An arginine on a helix lies at the heart of this site on a bacterial nuclear transport factor 2 family protein, where the nanobody's CDR1 and CDR3 loops both rest against it. All structures and binding effects described here come from computation, not experiment.

The target sequence is: MASAVDLWHQCVENASLNPEMMTEDVVFHSPYVYTPIKGKINVSRYLEAAGMVFLNSNFRYIEEIIGDKQACLVFEVTINDLYVNGVDYLIWNDQQKLTEIRVFIRPFEALNEIKKFMVKYL

The starting nanobody is: EVQLVESGGGLVQPGGSLRLSCAASGFTYRNLAEAWYRQAPGKGRELVAGILLNGTTLYADSVKGRFTISRDNAKNTLYLQMNSLRPEDTAVYYCAAWTPSGEPDPNLPGYWGQGTLVTVSS

Predicted structure:
């Protein structure tokens, strides 16, 4: 039986989205915009864009804290010689479907640069 | 200026089929996520099907297995193939696309067509 975290890793590794891993009412909190992104199609749009930004990068998870229905996956990547460090915070339900996703990114220069690339794919 | 124009609506018997088309101008499909929404009399608009930049498709549970969204990038045209139609599918169907910036509300499409009426009755 595949867990939500296993499915997430598969999507990241393959740079391919699986919308069925999310509930219809999933919510995504972007590191770039205040307004929460709601619903499977809208969240899928943002996840697809993020996948394109990090495609063919040295993206890797360096630390993972996995709880019963939530996880924090800490990542590092270099984009245009800028160091990027962030957290994918995932919450799922009893069916192992994601209900909430939050992303945090540091430092500010990296966050700002990645935001510019996201616009290309949204 | 972006324009979306639907066609293909009409009267059909239960169990029948229709194919809706949405001709787009002022942008290419490869730059925007697109969707079909519908609005039954006295109801709000609801998402029927969506297609992402990478071609991933999503469907409302009520239409899965019966409806197919597709797009022809060469013709800048979005399609909705509707099979096994039911009286509850009666609605005005709208073609929609999100704006590249996601403003003013990233959760709502920013571009809408005029709608095409689909009536399913015996």

Numbering runs sequentially along each chain, without an antibody scheme, making that arginine the target's Arg45. Each design is built on and compared with the reference, the best so far.

What does L53M do in CDR2, where the binder's leucine lies against target Tyr121? Predicted affinity rises, and this design becomes the reference. Methionine touches the same tyrosine; its longer, more flexible chain may fit the ring better.

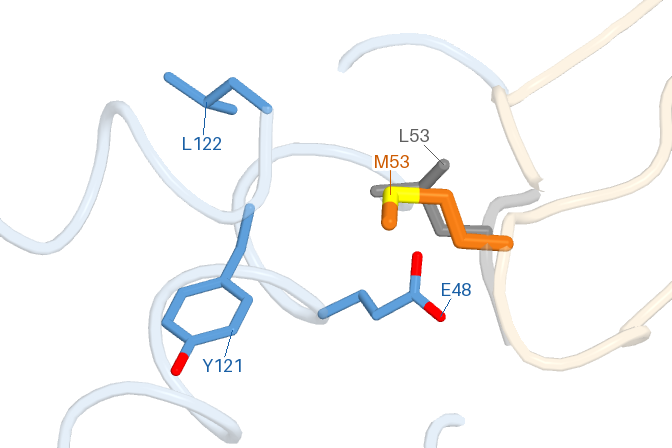
L53M is shown with the old side chain gray, the new one orange, and target Glu48, Tyr121 and Leu122 blue. In every panel, a dashed line is a polar contact in that particular model; the text goes by what most predictions agree on, which may be fewer bonds.

How does W98Y+P106R fare in CDR3, where Trp98 meets target Ile41 and Arg45, and Pro106 meets target Thr35 and Ile37? The pair is computed to be unfavorable. Tyrosine keeps both partners, but arginine loses proline's and only grazes target Asn42 and Arg45. Lost packing and neighboring positive charges could both contribute.

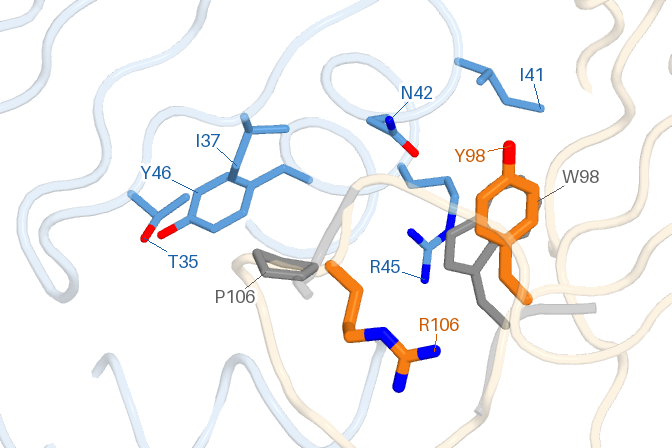
W98Y+P106R is shown with target Thr35, Ile37, Ile41 and Arg45.

What about P100S+N107D? Binder Pro100 brushes target Leu122, while Asn107 rests on target Ile37 and hydrogen-bonds to Asn42 and the backbone of Pro36 and Lys38. Predicted affinity falls sharply, and the nanobody can no longer be placed reliably. Aspartate's side chain cannot donate hydrogen bonds as asparagine's does, a plausible cause, though losing proline may also loosen the loop.

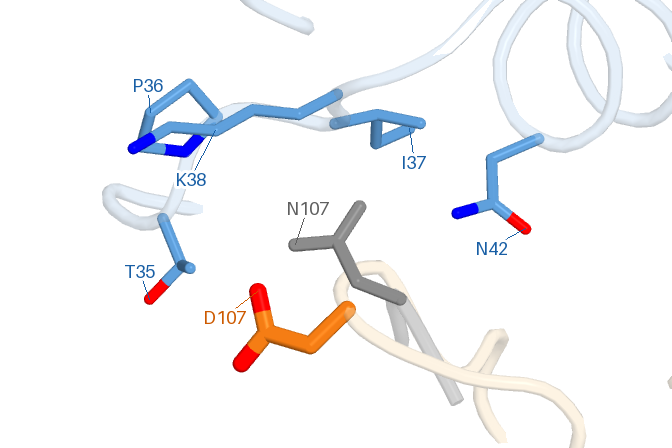
N107D is shown with target Pro36, Ile37, Lys38 and Asn42.

With binder Leu52 against target Ser44, and Pro106 against target Thr35 and Ile37, what follows from L52I+P106A? Predicted affinity falls. Isoleucine adds target Arg45 and Glu48, but alanine makes only glancing contacts, and binder Asn54 loses a hydrogen bond to Glu48. The losses apparently outweigh the gains.

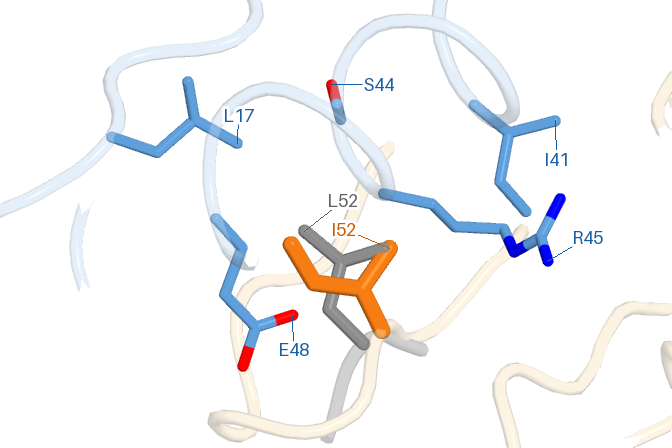
L52I is shown with target Ser44, Arg45 and Glu48.

Binder Asn54 hydrogen-bonds to target Glu48, and Leu58 covers target Pro19, Lys40 and Ile41, so what might N54S+L58F do? It is computed to be favorable and becomes the reference. Serine still bonds to Glu48, while phenylalanine also reaches target Ser44. Either the compact hydrogen-bond donor or the broader ring could be responsible.

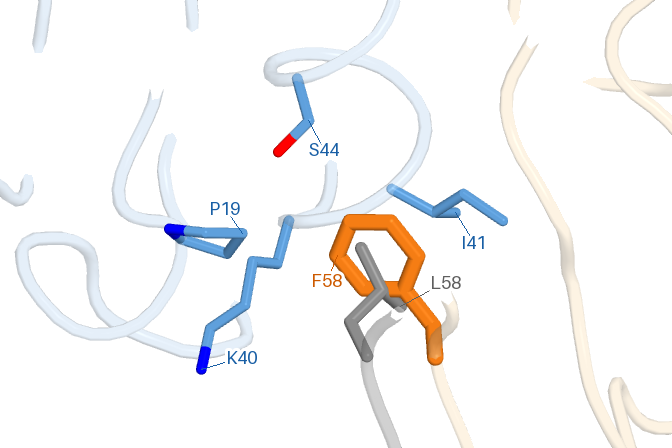
L58F is shown with target Pro19, Lys40, Ile41 and Ser44.

What happens when P106I replaces the proline resting on target Thr35 and Ile37? Predicted affinity hardly moves, and the reference stays. Isoleucine retains both contacts, adds target Tyr46 and makes a backbone hydrogen bond to Asn42, while binder Trp98 loses its bond to that residue. The changes may cancel.

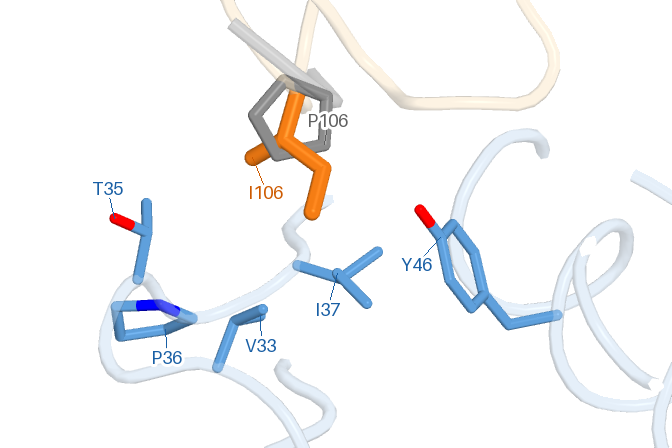
P106I is shown with target Thr35, Ile37 and Tyr46.

How does F58L+E103S compare, given that Phe58 spans target Pro19, Lys40, Ile41 and Ser44, and Glu103 in CDR3 has no lasting partner? Predicted affinity rises, giving a new reference. The restored leucine gives up Ser44, and Ser103 has no lasting partner either. Elsewhere, binder Leu32 gains target Tyr121, and binder Met53 gains packing and a backbone hydrogen bond with target Glu48. The loops may settle differently, but neither replacement can be credited alone.

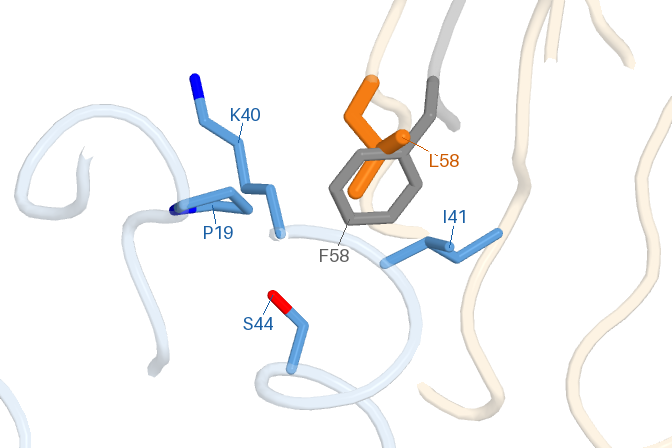
F58L is shown with target Pro19, Lys40, Ile41 and Ser44.

What comes of L58I+T99S, with Leu58 on target Pro19, Lys40 and Ile41, and CDR3's Thr99 skimming target Leu122? The pair is computed to be about neutral and is not kept. The contacts persist, suggesting that this patch accepts either branched hydrophobic side chain.

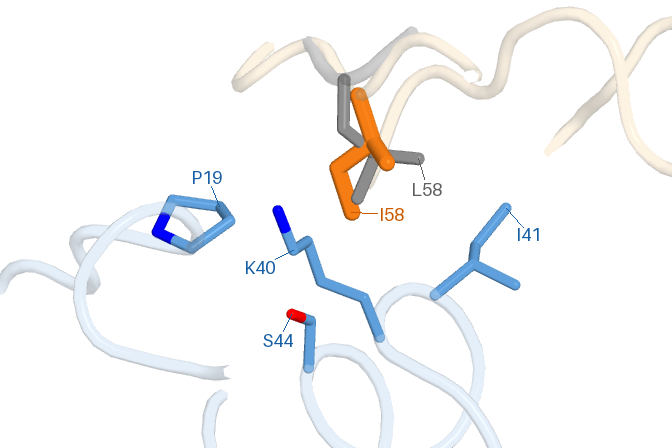
L58I is shown with target Pro19, Lys40 and Ile41.

In CDR2, Gly50 just reaches target Ile41 and Thr56 leans on target Pro19; what does G50W+T56F bring? Predicted affinity falls steeply, and no dependable arrangement of the complex emerges. Two large rings probably overcrowd this space, though either might be enough.

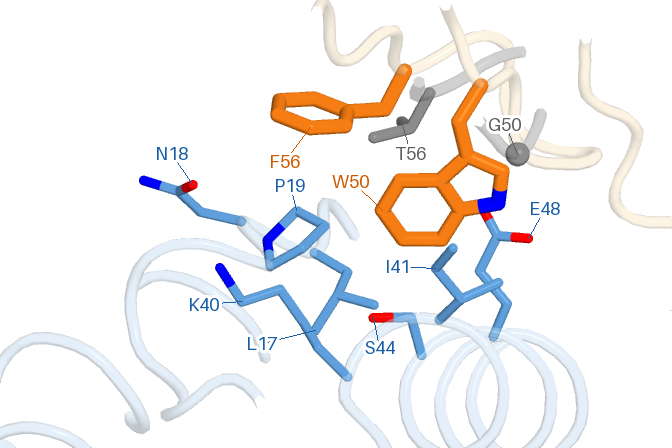
G50W+T56F is shown with target Leu17, Pro19, Ile41 and Ser44.

What is the effect of M53I+W98Y, when Met53 engages target Glu48, Met52 and Tyr121, and Trp98 lies on target Ile41 and Arg45? This design is computed to be unfavorable. Tyrosine holds both contacts, but isoleucine scarcely reaches Glu48 and Tyr121, and binder Leu32 leaves Tyr121. Isoleucine's shorter reach may contribute, although its share is not isolated.

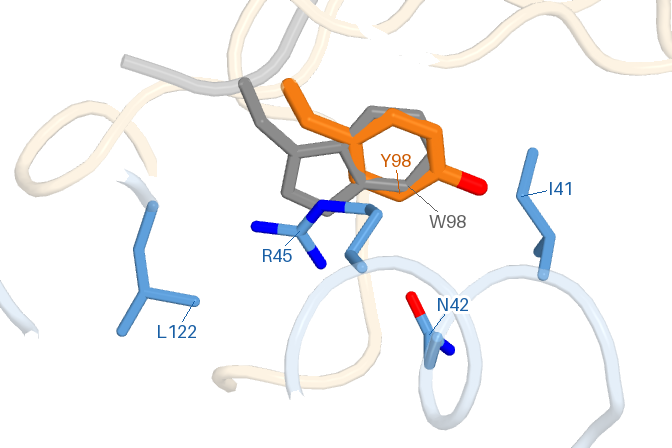
W98Y is shown with target Ile41, Asn42, Arg45 and Leu122.

Where does Y59N+N107M lead? Tyr59 in CDR2 has no consistent target partner, while Asn107 bonds to the backbone of target Pro36 and Lys38. Predicted affinity falls a long way. Asn59 brushes target Glu24 and Lys40; Met107 keeps target Ile37 and Asn42 but loses the Pro36 and Lys38 bonds. The missing amide is a likely cause, though removing tyrosine could also unsettle the binder.

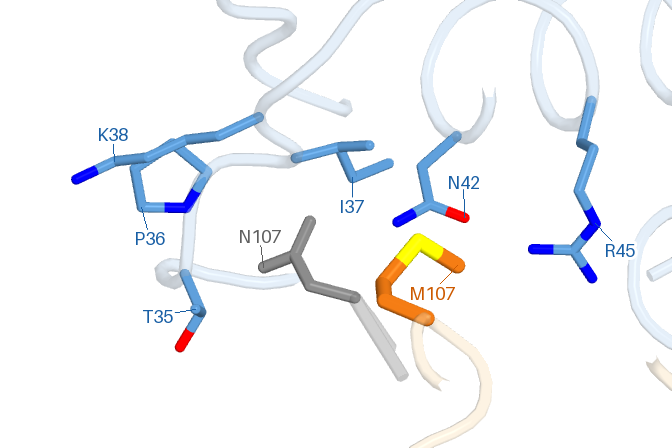
N107M is shown with target Pro36, Ile37, Lys38 and Asn42.

What does W98Y do alone, replacing the tryptophan on target Ile41 and Arg45? Predicted affinity falls. Tyrosine touches the same pair, yet binder Leu32 loses target Tyr121, and binder Met53 stops packing against target Glu48 and Met52. The larger ring may help seat the whole nanobody, and its loss could explain part of both earlier W98Y results.

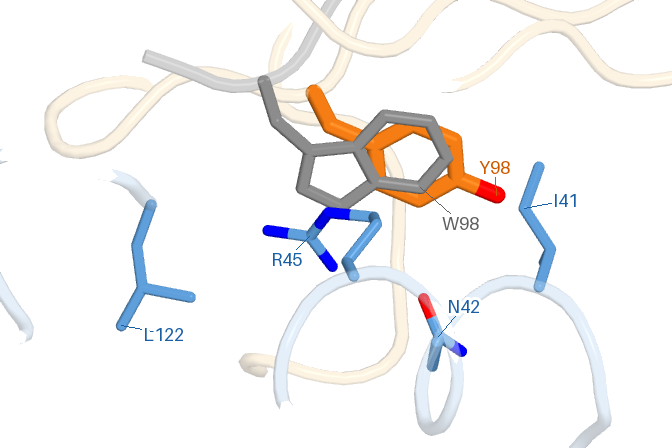
W98Y is shown beside target Ile41, Asn42 and Arg45.

How does the interface respond to L52F, where leucine now touches target Ser44 and Glu48? Predicted affinity is essentially unchanged, so leucine stays. Phenylalanine trades Glu48 for target Leu17, Ile41 and Arg45, while binder Leu58 loses target Pro19. The ring seems to redistribute packing without improving it.

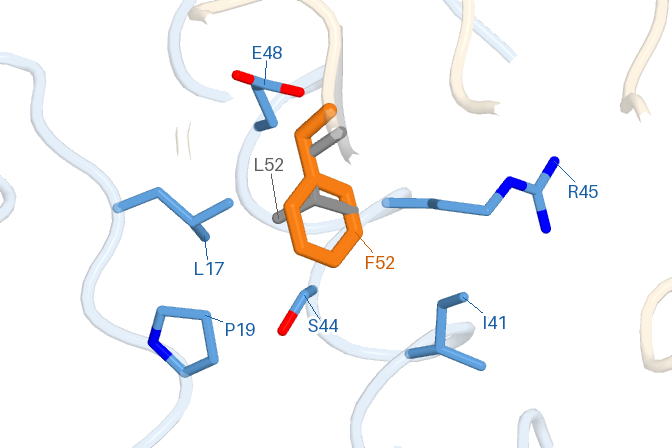
L52F is shown with target Leu17, Ile41, Ser44, Arg45 and Glu48.

Binder Ser54 bonds to target Glu48 through both backbone and side chain, so what about S54A? The replacement is computed to be unfavorable. Only the backbone bond remains, suggesting that the hydroxyl's bond to the carboxylate matters.

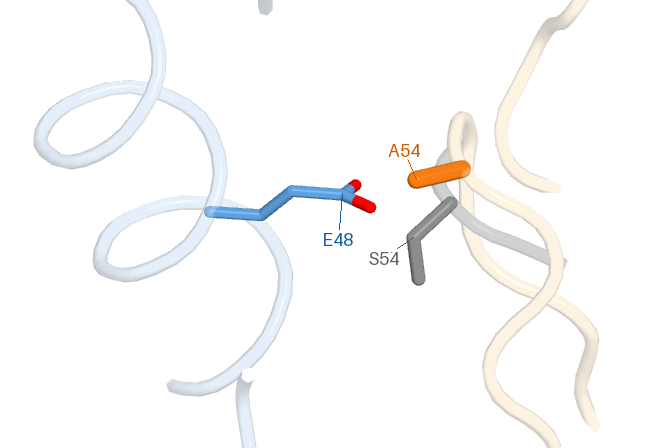
S54A is shown with target Glu48.

What results from E34F in CDR1, where glutamate only grazes target Ile41? Predicted affinity falls. Phenylalanine is equally marginal, while binder Leu32 loses target Tyr121 and binder Met53 loses its backbone bond to target Glu48. Its own contacts do not explain this; the ring may disturb neighboring loops.

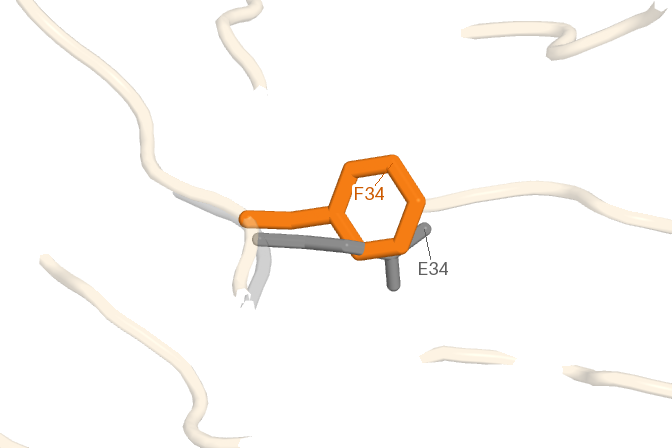
E34F is shown with no target residue near enough to draw.

The best design of the series carries L53M+N54S+E103S, with a confidently modelled interface and predicted affinity far above that of the start.

Its sequence is: EVQLVESGGGLVQPGGSLRLSCAASGFTYRNLAEAWYRQAPGKGRELVAGILMSGTTLYADSVKGRFTISRDNAKNTLYLQMNSLRPEDTAVYYCAAWTPSGSPDPNLPGYWGQGTLVTVSS

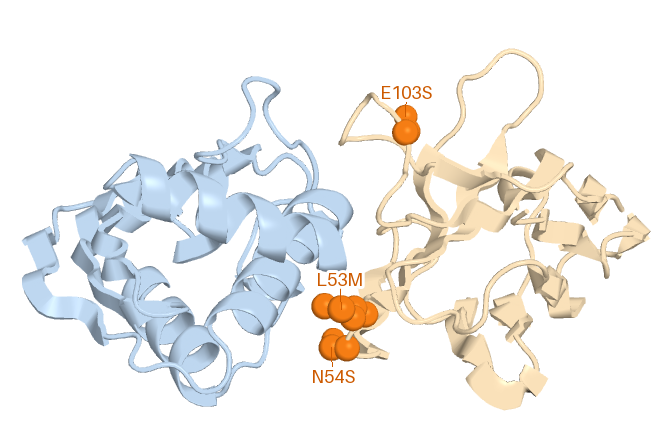
The whole final complex is shown with the target pale blue, the binder pale orange, and side chains differing from the start as orange spheres.

The predictions favor a binder whose CDR3 places tryptophan at 98 against target Ile41 and Arg45, proline or isoleucine at 106 against target Thr35 and Ile37, and asparagine at 107 to bond with the target loop's backbone. In CDR2, they favor flexible methionine at 53 across target Glu48, Met52 and Tyr121, and a small hydrogen-bond donor at 54 for Glu48. Hydrophobic side chains suit binder positions 52 and 58, with some freedom of shape, while the part played by Ser103 remains uncertain.

They disfavor tyrosine at binder position 98, alanine at 54 and phenylalanine at 34. On the less direct evidence of paired replacements, they also weigh against bulky rings at 50 and 56, isoleucine at 53, arginine or alanine at 106, and loss of the amide at 107.